Side-chain swaps in a nanobody against an exo-alpha-sialidase

The target was an exo-alpha-sialidase from a Planctomycetaceae bacterium, possibly just one domain of it. The site lay mostly on beta strands, with some loop residues alongside.

Target sequence: MNGPSIAGHATQVAVAWFTRPESRDPQVRLARSQDAGEHFGQVVTIDQERPLGRPAVAVLSDGSAFVCWLRRAAGHSELCAARVVEEGRIATQWTLATVSAGRASGFPRVTADGLAAIVCWTNGNAPDSTVRAVRVSFAR

Starting nanobody: EVQLQASGGGLVQAGGSLRLSCAASRSISSSLSMGWYRQAPGKQRELVASISSSGSTLYPDSVKGRFAISRDNAENTVYLQMNSLKPEDTAVYYCNTHYPGGRQFWGQGTQVTVSS

Backbone model:
């Protein structure tokens, strides 16, 4: 499951997607629109260090984009996140969690609540998989 | 390549304090963020504190008010001040840095053990 993710708040729209350019390693990319999706700005490369994909995006109340995605690590996956602000600038990035390497693991979803993002994901394999969640809040 | 060296762990009684340090082999002034993470036996690694290049900090509720992250770009070092330590804070603590384009680097951990 490596389809794109889209979210909006007012006229702000963000799309995040996973791609494998012909001559480059896999990437997670993001683009933003300020006119409700009529025009998108410059594409931002969030991760070009062999991400696994599965991006999820939310648009916070200040118009910034919160994006999360998976990348491979030794014996597990990492659930990564970044906040993208005006002009495609990545204001910060961090690792939200480690996720077990099972096929049912690491299907992140995210929603916005004002200046907070609520992220959930699966961890482990069926039948013993669990749903985990975290709230990430930003100061005004 | 950035190499990170975490230090400052040890054994401390509940209610005590420790200060962790993470020295980087190269400049951290261009990093997007520095962070501290911890992993207890049998548990997943979790974020403890993050600091952005602009100085904005992020803490989970479990440590908010007790832990403080800071960075010294001139010394290429990030710190974690841990106060009011609890047995639940026992873990291996790792530092990490993120750079544009998805590059990230992990330090080796330092053990923190809080006795009751």
């Amino acid at each position: 499951m490596n389809g794109p993710s889209i979210a909006g708040h007012a006229t702000q729209v963000a799309v995040a997607w996973f791609t494998r350019p012909e001559s480059r390693d896999p990437q997670v990319r993001l683009a933003r629109s300020q006119d409700a999706g009529e025009h998108f700005g410059q594409v931002v490369t969030i991760d070009q260090e062999r991400p696994l994909g599965r991006p999820a995006v939310a648009v916070l109340s200040d118009g910034s984009a919160f994006v999360c995605w998976l990348r491979r690590a030794a014996g597990h996956s990492e659930l990564c996140a970044a906040r993208v602000v005006e002009e495609g600038r990545i204001a910060t990035q961090w690792t939200l969690a480690t996720v077990s390497a099972g096929r049912a693991s690491g299907f992140p979803r995210v929603t916005a609540d004002g200046l907070a993002a609520i992220v959930c994901w699966t961890n482990g394999n069926a039948p013993d998989s669990t749903v985990r969640a975290v709230r990430v809040s930003f100061a005004r | 390549e950035v190499q990170l060296q975490a230090s400052g762990g040890g054994l401390v009684q509940a209610g005590g304090s420790l200060r962790l340090s993470c020295a980087a082999s190269r400049s951290i002034s261009s990093s997007l963020s520095m962070g501290w993470y911890r992993q207890a036996p049998g548990k997943q690694r979790e974020l403890v504190a993050s600091i952005s290049s602009s100085g904005s900090t992020l803490y989970p509720d479990s440590v908010k008010g007790r832990f403080a992250i800071s960075r010294d770009n001139a010394e290429n070092t990030v710190y974690l001040q841990m106060n009011s330590l609890k047995p639940e804070d026992t873990a291996v603590y790792y530092c990490n840095t993120h750079y544009p384009g998805g590059r990230q680097f992990w330090g080796q951990g330092t053990q923190v053990t809080v006795s009751s």

Numbering runs sequentially along each chain, without an antibody scheme. All structures and binding effects here were predicted by computer, and none was measured.

The binder's CDR1, CDR2 and framework lay along the target's stretch from I90 to T95, while CDR3 also reached target residues I46, Q48, E49, R71 and E78. Each mutant was made from the baseline, the best design so far, and compared with it. Swapped residues always belong to the binder.

The first mutant combined L58V, G102E and Q104S. In CDR2, L58 had rested on target W94 and V136. In CDR3, the G102 backbone had hydrogen-bonded to target I46 and R71, and Q104 to target E78 and T95. Computed binding went down sharply, and no reliable complex emerged. Shortened side chains or a crowded glycine position could each have been responsible.

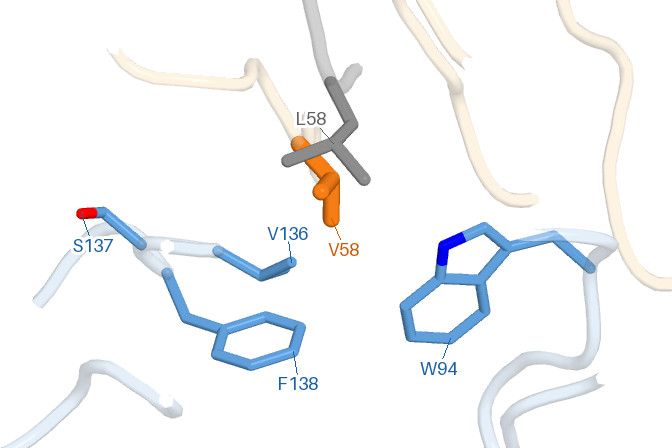
L58V beside target W94, V136 and F138, with the old side chain gray, the new one orange and target residues blue. Throughout, dashed lines are the polar contacts of just the one model drawn; the text goes by what most predictions agree on, which may be fewer bonds.

Next came G101N and Q104E. G101 had shared a backbone hydrogen bond with target Q48, and Q104 had bonded to target E78 and T95. The pair came out far behind in the prediction, with its placement uncertain. Putting a carboxylate near the acidic target E78 was one plausible cost.

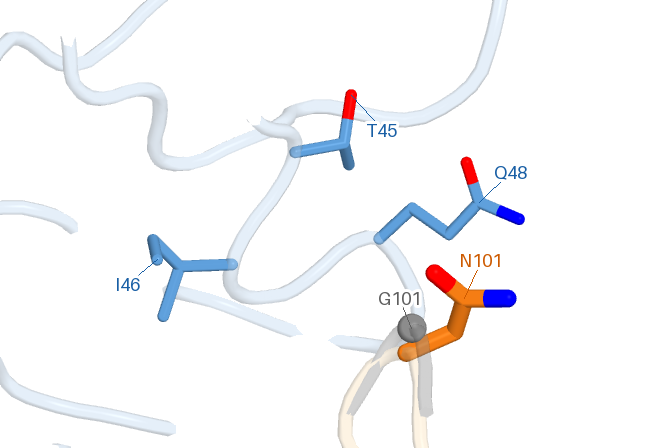
G101N with target T45, I46 and Q48.

S52I and H98Y enlarged a CDR2 serine that grazed target A91 and T92 and a CDR3 histidine that lay against target Q93 and W94. Predicted binding was greatly reduced. Without a dependable structure, crowding against the strand was only a guess.

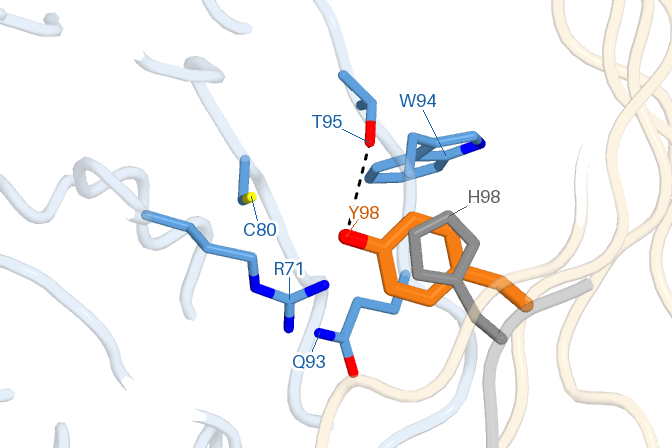
H98Y near target Q93, W94 and T95.

G102Y was tested alone, at the glycine whose backbone bonded to target I46 and R71. It underperformed in silico. The binder shifted, and the tyrosine lay against target D47, W69, R71, C80 and Q93 while hydrogen-bonding to target T95 and the W94 backbone. These new contacts apparently did not repay the loss of the original backbone bonds.

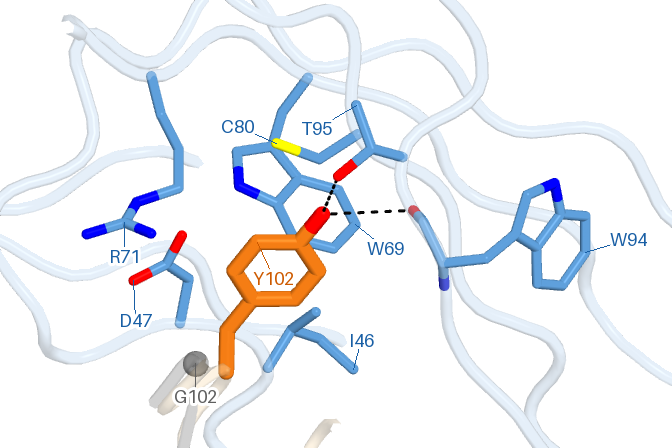
G102Y among target I46, D47, W69, R71 and T95.

In CDR1, L32S and S33T changed a leucine touching target I90 and a serine bonded to the backbone of target Q93. Predicted binding was essentially unchanged, and the baseline stayed. S32 only brushed target Q93, but T33 kept the backbone bond and made further contact with that residue. Binder H98 gained hydrogen bonds and binder P100 reached target I90, perhaps making up for the leucine.

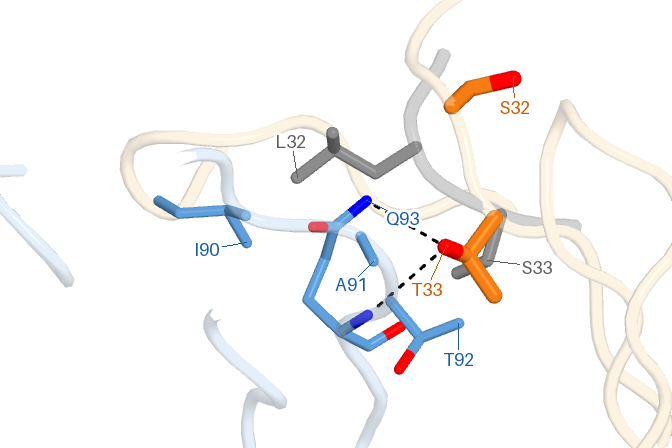
S33T and L32S along target I90 to Q93.

G101Y was paired with Q104E, replacing the glycine bonded to target Q48 and the glutamine bonded to target E78 and T95. Computed binding went down. Y101 kept the backbone bond and leaned on target T45 and Q48. E104 formed a salt bridge with target R71 but sat close to target E78, and binder Q44 lost its bond to target T98. Charge repulsion may have outweighed the gains.

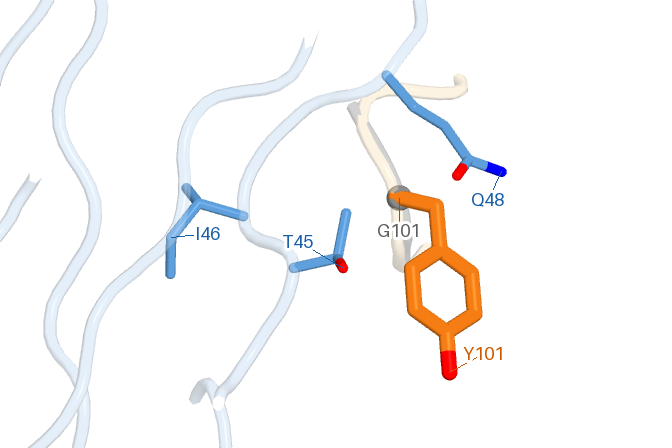
G101Y with target T45, I46 and Q48.

L58I moved the branch point of the side chain resting on target W94 and V136. This mutant came out ahead in the prediction and became the baseline. Isoleucine kept both contacts and also reached target F138, while binder Q44 settled against target T98. Size and hydrophobicity were alike, so a better shape for this nonpolar patch was the likely reason.

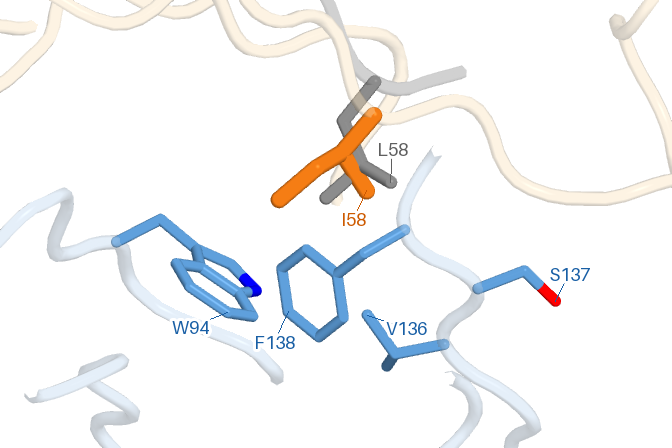
L58I against target W94, V136 and F138.

L32F, S50Y and G102P followed. L32 had touched target I90, S50 in CDR2 had skimmed target T92 and W94, and the G102 backbone now bonded only to target R71. The combination was predicted to be very harmful, and the complex could not be modelled with confidence. Proline restricts the backbone where glycine frees it, though either aromatic ring could also have interfered.

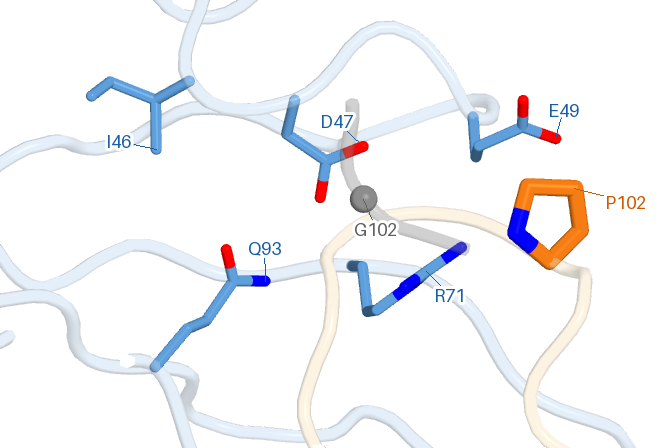
G102P laid onto the baseline's pose, near target I46, E49 and R71.

Another mutant carried L32S, S33N and I58L, at positions touching target I90, the target Q93 backbone and the target W94 patch, respectively. It underperformed badly in silico and had no trustworthy placement. Leucine 58 had served in the starting design and serine 32 had been tolerated beside T33, so some suspicion fell on the asparagine.

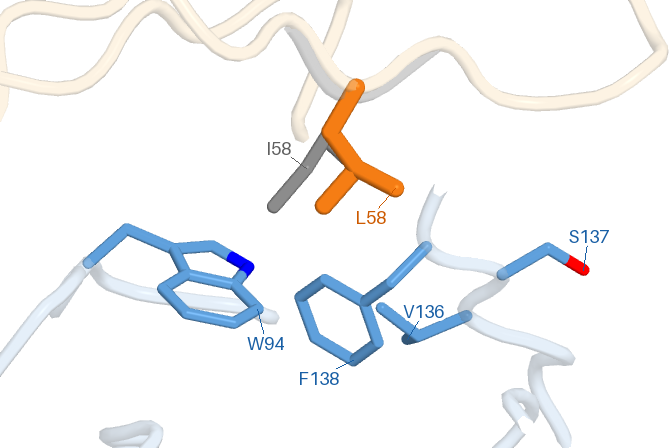
I58L beside target W94, V136 and F138.

H98A, R103T and Q104Y reworked CDR3. H98 had lain on target Q93 and W94 and now also bonded to target T95, R103 had rested against target E49, and Q104 had bonded to target E78 and T95. Computed binding dropped steeply, leaving no credible arrangement. Too much of the loop's contact surface probably changed at once.

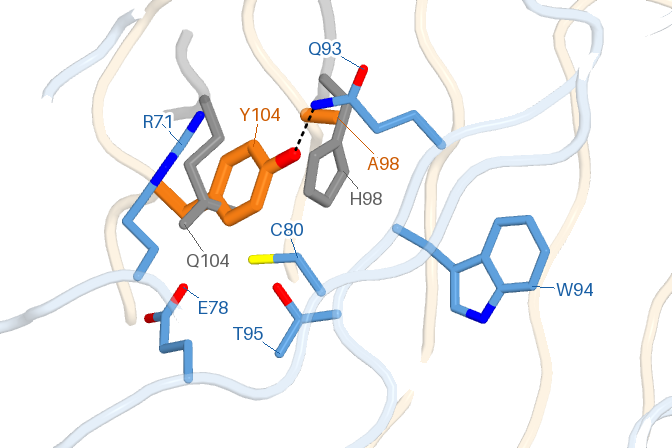
Q104Y and H98A near target R71, E78 and Q93 to T95.

S33G and I58Y replaced the serine bonded to target Q93 and the isoleucine on target W94, V136 and F138. Predicted binding was reduced. G33 lost the hydrogen bond. Y58 bonded to the backbone of target R135 and touched target V136 and S137, but left W94 and F138, and binder Q44 came off target T98. Either the missing hydroxyl or the abandoned aromatic contacts could explain the decline.

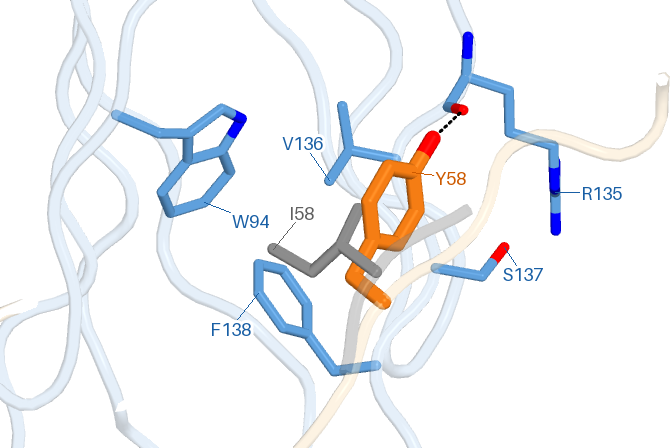
I58Y with target W94 and R135 to F138.

S33N and H98Q altered the serine bonded to the target Q93 backbone and the histidine contacting target Q93, W94 and T95. The prediction put this mutant far behind. Q98 kept the histidine's contacts, whereas N33 bonded to target T92 and gave up Q93. That made the asparagine the likelier cause.

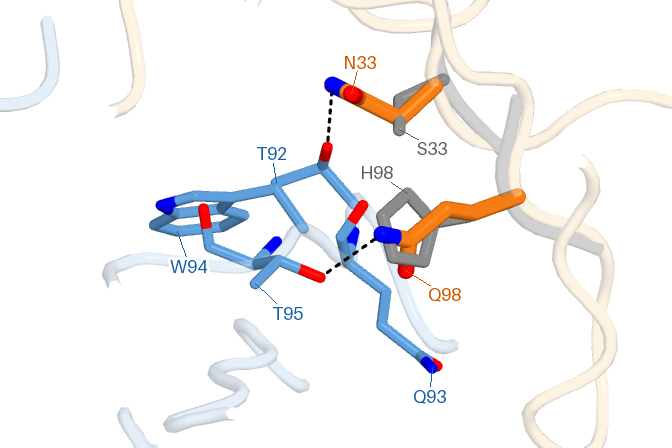
H98Q and S33N along target T92 to T95.

I58R, N96D and G101V affected the isoleucine on the target W94 patch, a CDR3 asparagine in faint contact with target T95, and the glycine bonded to target Q48. Together they were predicted to be severely harmful, and no convincing complex formed. A charge on the nonpolar patch may have been costly, but it was not tested alone.

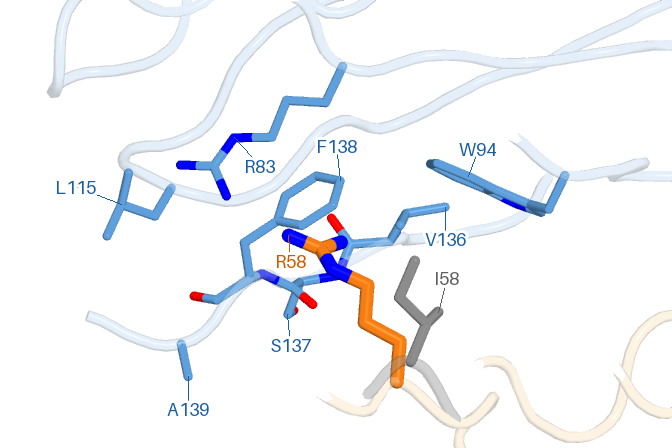
I58R laid onto the baseline's pose, near target W94, V136 and F138.

G102T was a single swap at the glycine bonded through its backbone to target R71. Computed binding went far down, with no dependable pose. Together with the tyrosine result, this suggested that the loop needed glycine's small size or backbone freedom here.

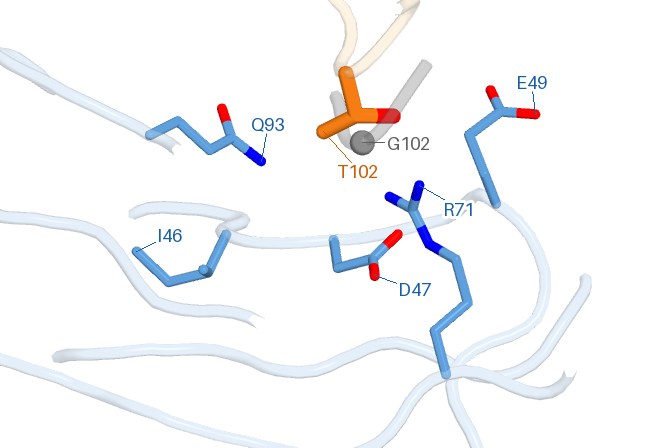
G102T near target I46, D47, E49 and R71.

S50Y, S52Y and G102Q changed that same glycine and the serines lightly touching target A91, T92 and W94. The mutant fell far behind in the prediction and could not be placed reliably. Losing the glycine might have been enough, so little could be concluded about the tyrosines.

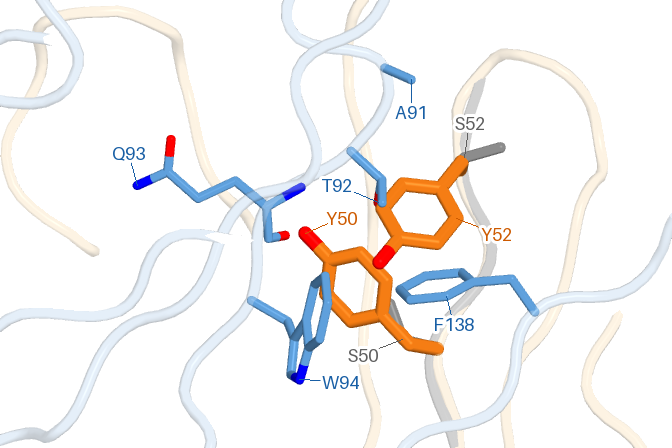
S52Y and S50Y laid onto the baseline's pose, beside target A91 to W94.

L32I and H98Q replaced the leucine on target I90 and the histidine on target Q93, W94 and T95. This mutant strongly outperformed the baseline in silico and took its place, with I58 retained. I32 spread across target I90, T92 and Q93, and Q98 added a hydrogen bond to target Q93 while keeping the earlier contacts. Both plausibly fitted the strand better, and the credit could not be divided. The result also strengthened the case against N33, the glutamine's earlier partner.

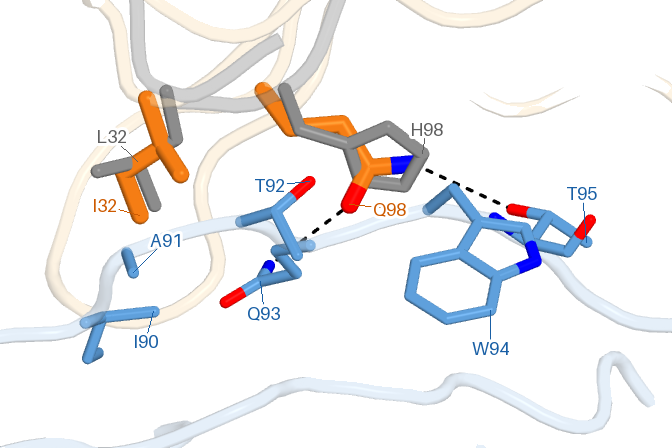
H98Q and L32I along target I90 to T95.

S50Y and S52D came next. In this baseline, S50 grazed target T92, Q93 and W94, and S52 sat against target T92. Predicted binding was heavily reduced, and the binder's position was unresolved. Every mutant with Y50 had fared this way, hinting at limited room, though a partly buried aspartate could also have hurt.

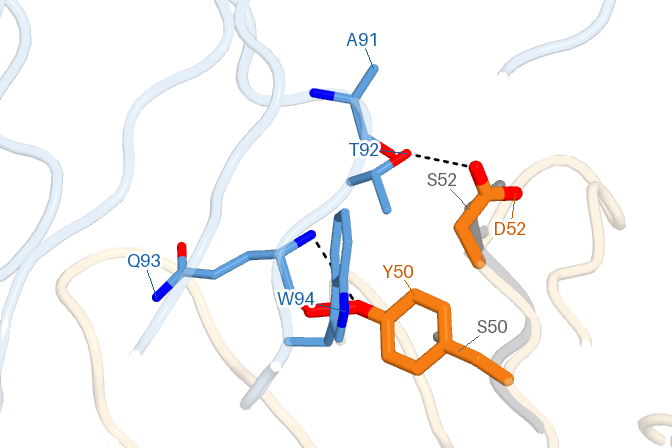
S50Y and S52D beside target A91 to W94.

S50N, Q98V and G101L changed the serine grazing target T92 to W94, the glutamine bonded to target Q93 and T95, and the glycine bonded to target Q48. Predicted binding was improved, and all three swaps were kept. N50 hydrogen-bonded to target T92 and lay against target W94. L101 preserved the backbone bond and covered target T45 and Q48, while V98 kept only nonbonded contact with target Q93. Gains at positions 50 and 101 may have outweighed the lost hydrogen bonds, but no swap was isolated.

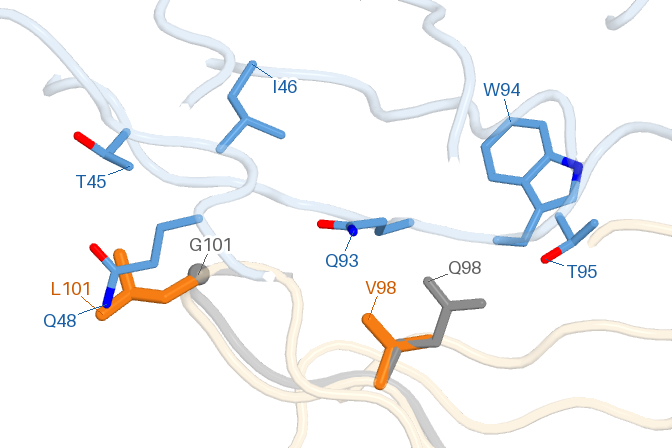
G101L and Q98V with target T45, Q48 and Q93 to T95.

That mutant was the best overall. Carrying L32I, S50N, L58I, H98V and G101L, it came out far ahead of the start in the prediction, with a confidently modelled interface.

Final nanobody: EVQLQASGGGLVQAGGSLRLSCAASRSISSSISMGWYRQAPGKQRELVANISSSGSTIYPDSVKGRFAISRDNAENTVYLQMNSLKPEDTAVYYCNTVYPLGRQFWGQGTQVTVSS

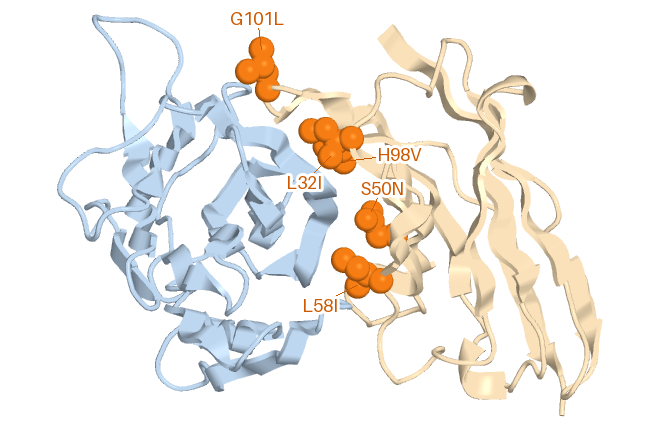
The final complex, with the target pale blue, the binder pale orange and the changed side chains as orange spheres.

The predictions favored a binder that fitted closely along target I90 to T95. Isoleucine suited binder position 32, over target I90, T92 and Q93, and position 58, where it touched only target W94 in the final model. Position 33 favored a small hydroxyl side chain bonding to the target Q93 backbone, and position 50 accepted a modest polar one reaching target T92. Position 98 could hold histidine, glutamine or valine against target Q93. The unchanged framework also took part, with binder Y37 on target T95, L47 on target W94, Q44 on target T98 and R45 in a salt bridge with target E78.

At the other end of the site, the predictions favored glycine at binder position 102, bonding to target I46 and R71, and accommodated leucine at 101, against target T45 and Q48. The best design also kept binder R103 by target E49 and the neutral Q104 between target R71 and E78. The clearest thing to avoid was replacing G102. Asparagine at 33, tyrosine at 50, tyrosine or arginine at 58 and glutamate at 104 were also disfavored, although each was seen only alongside other swaps.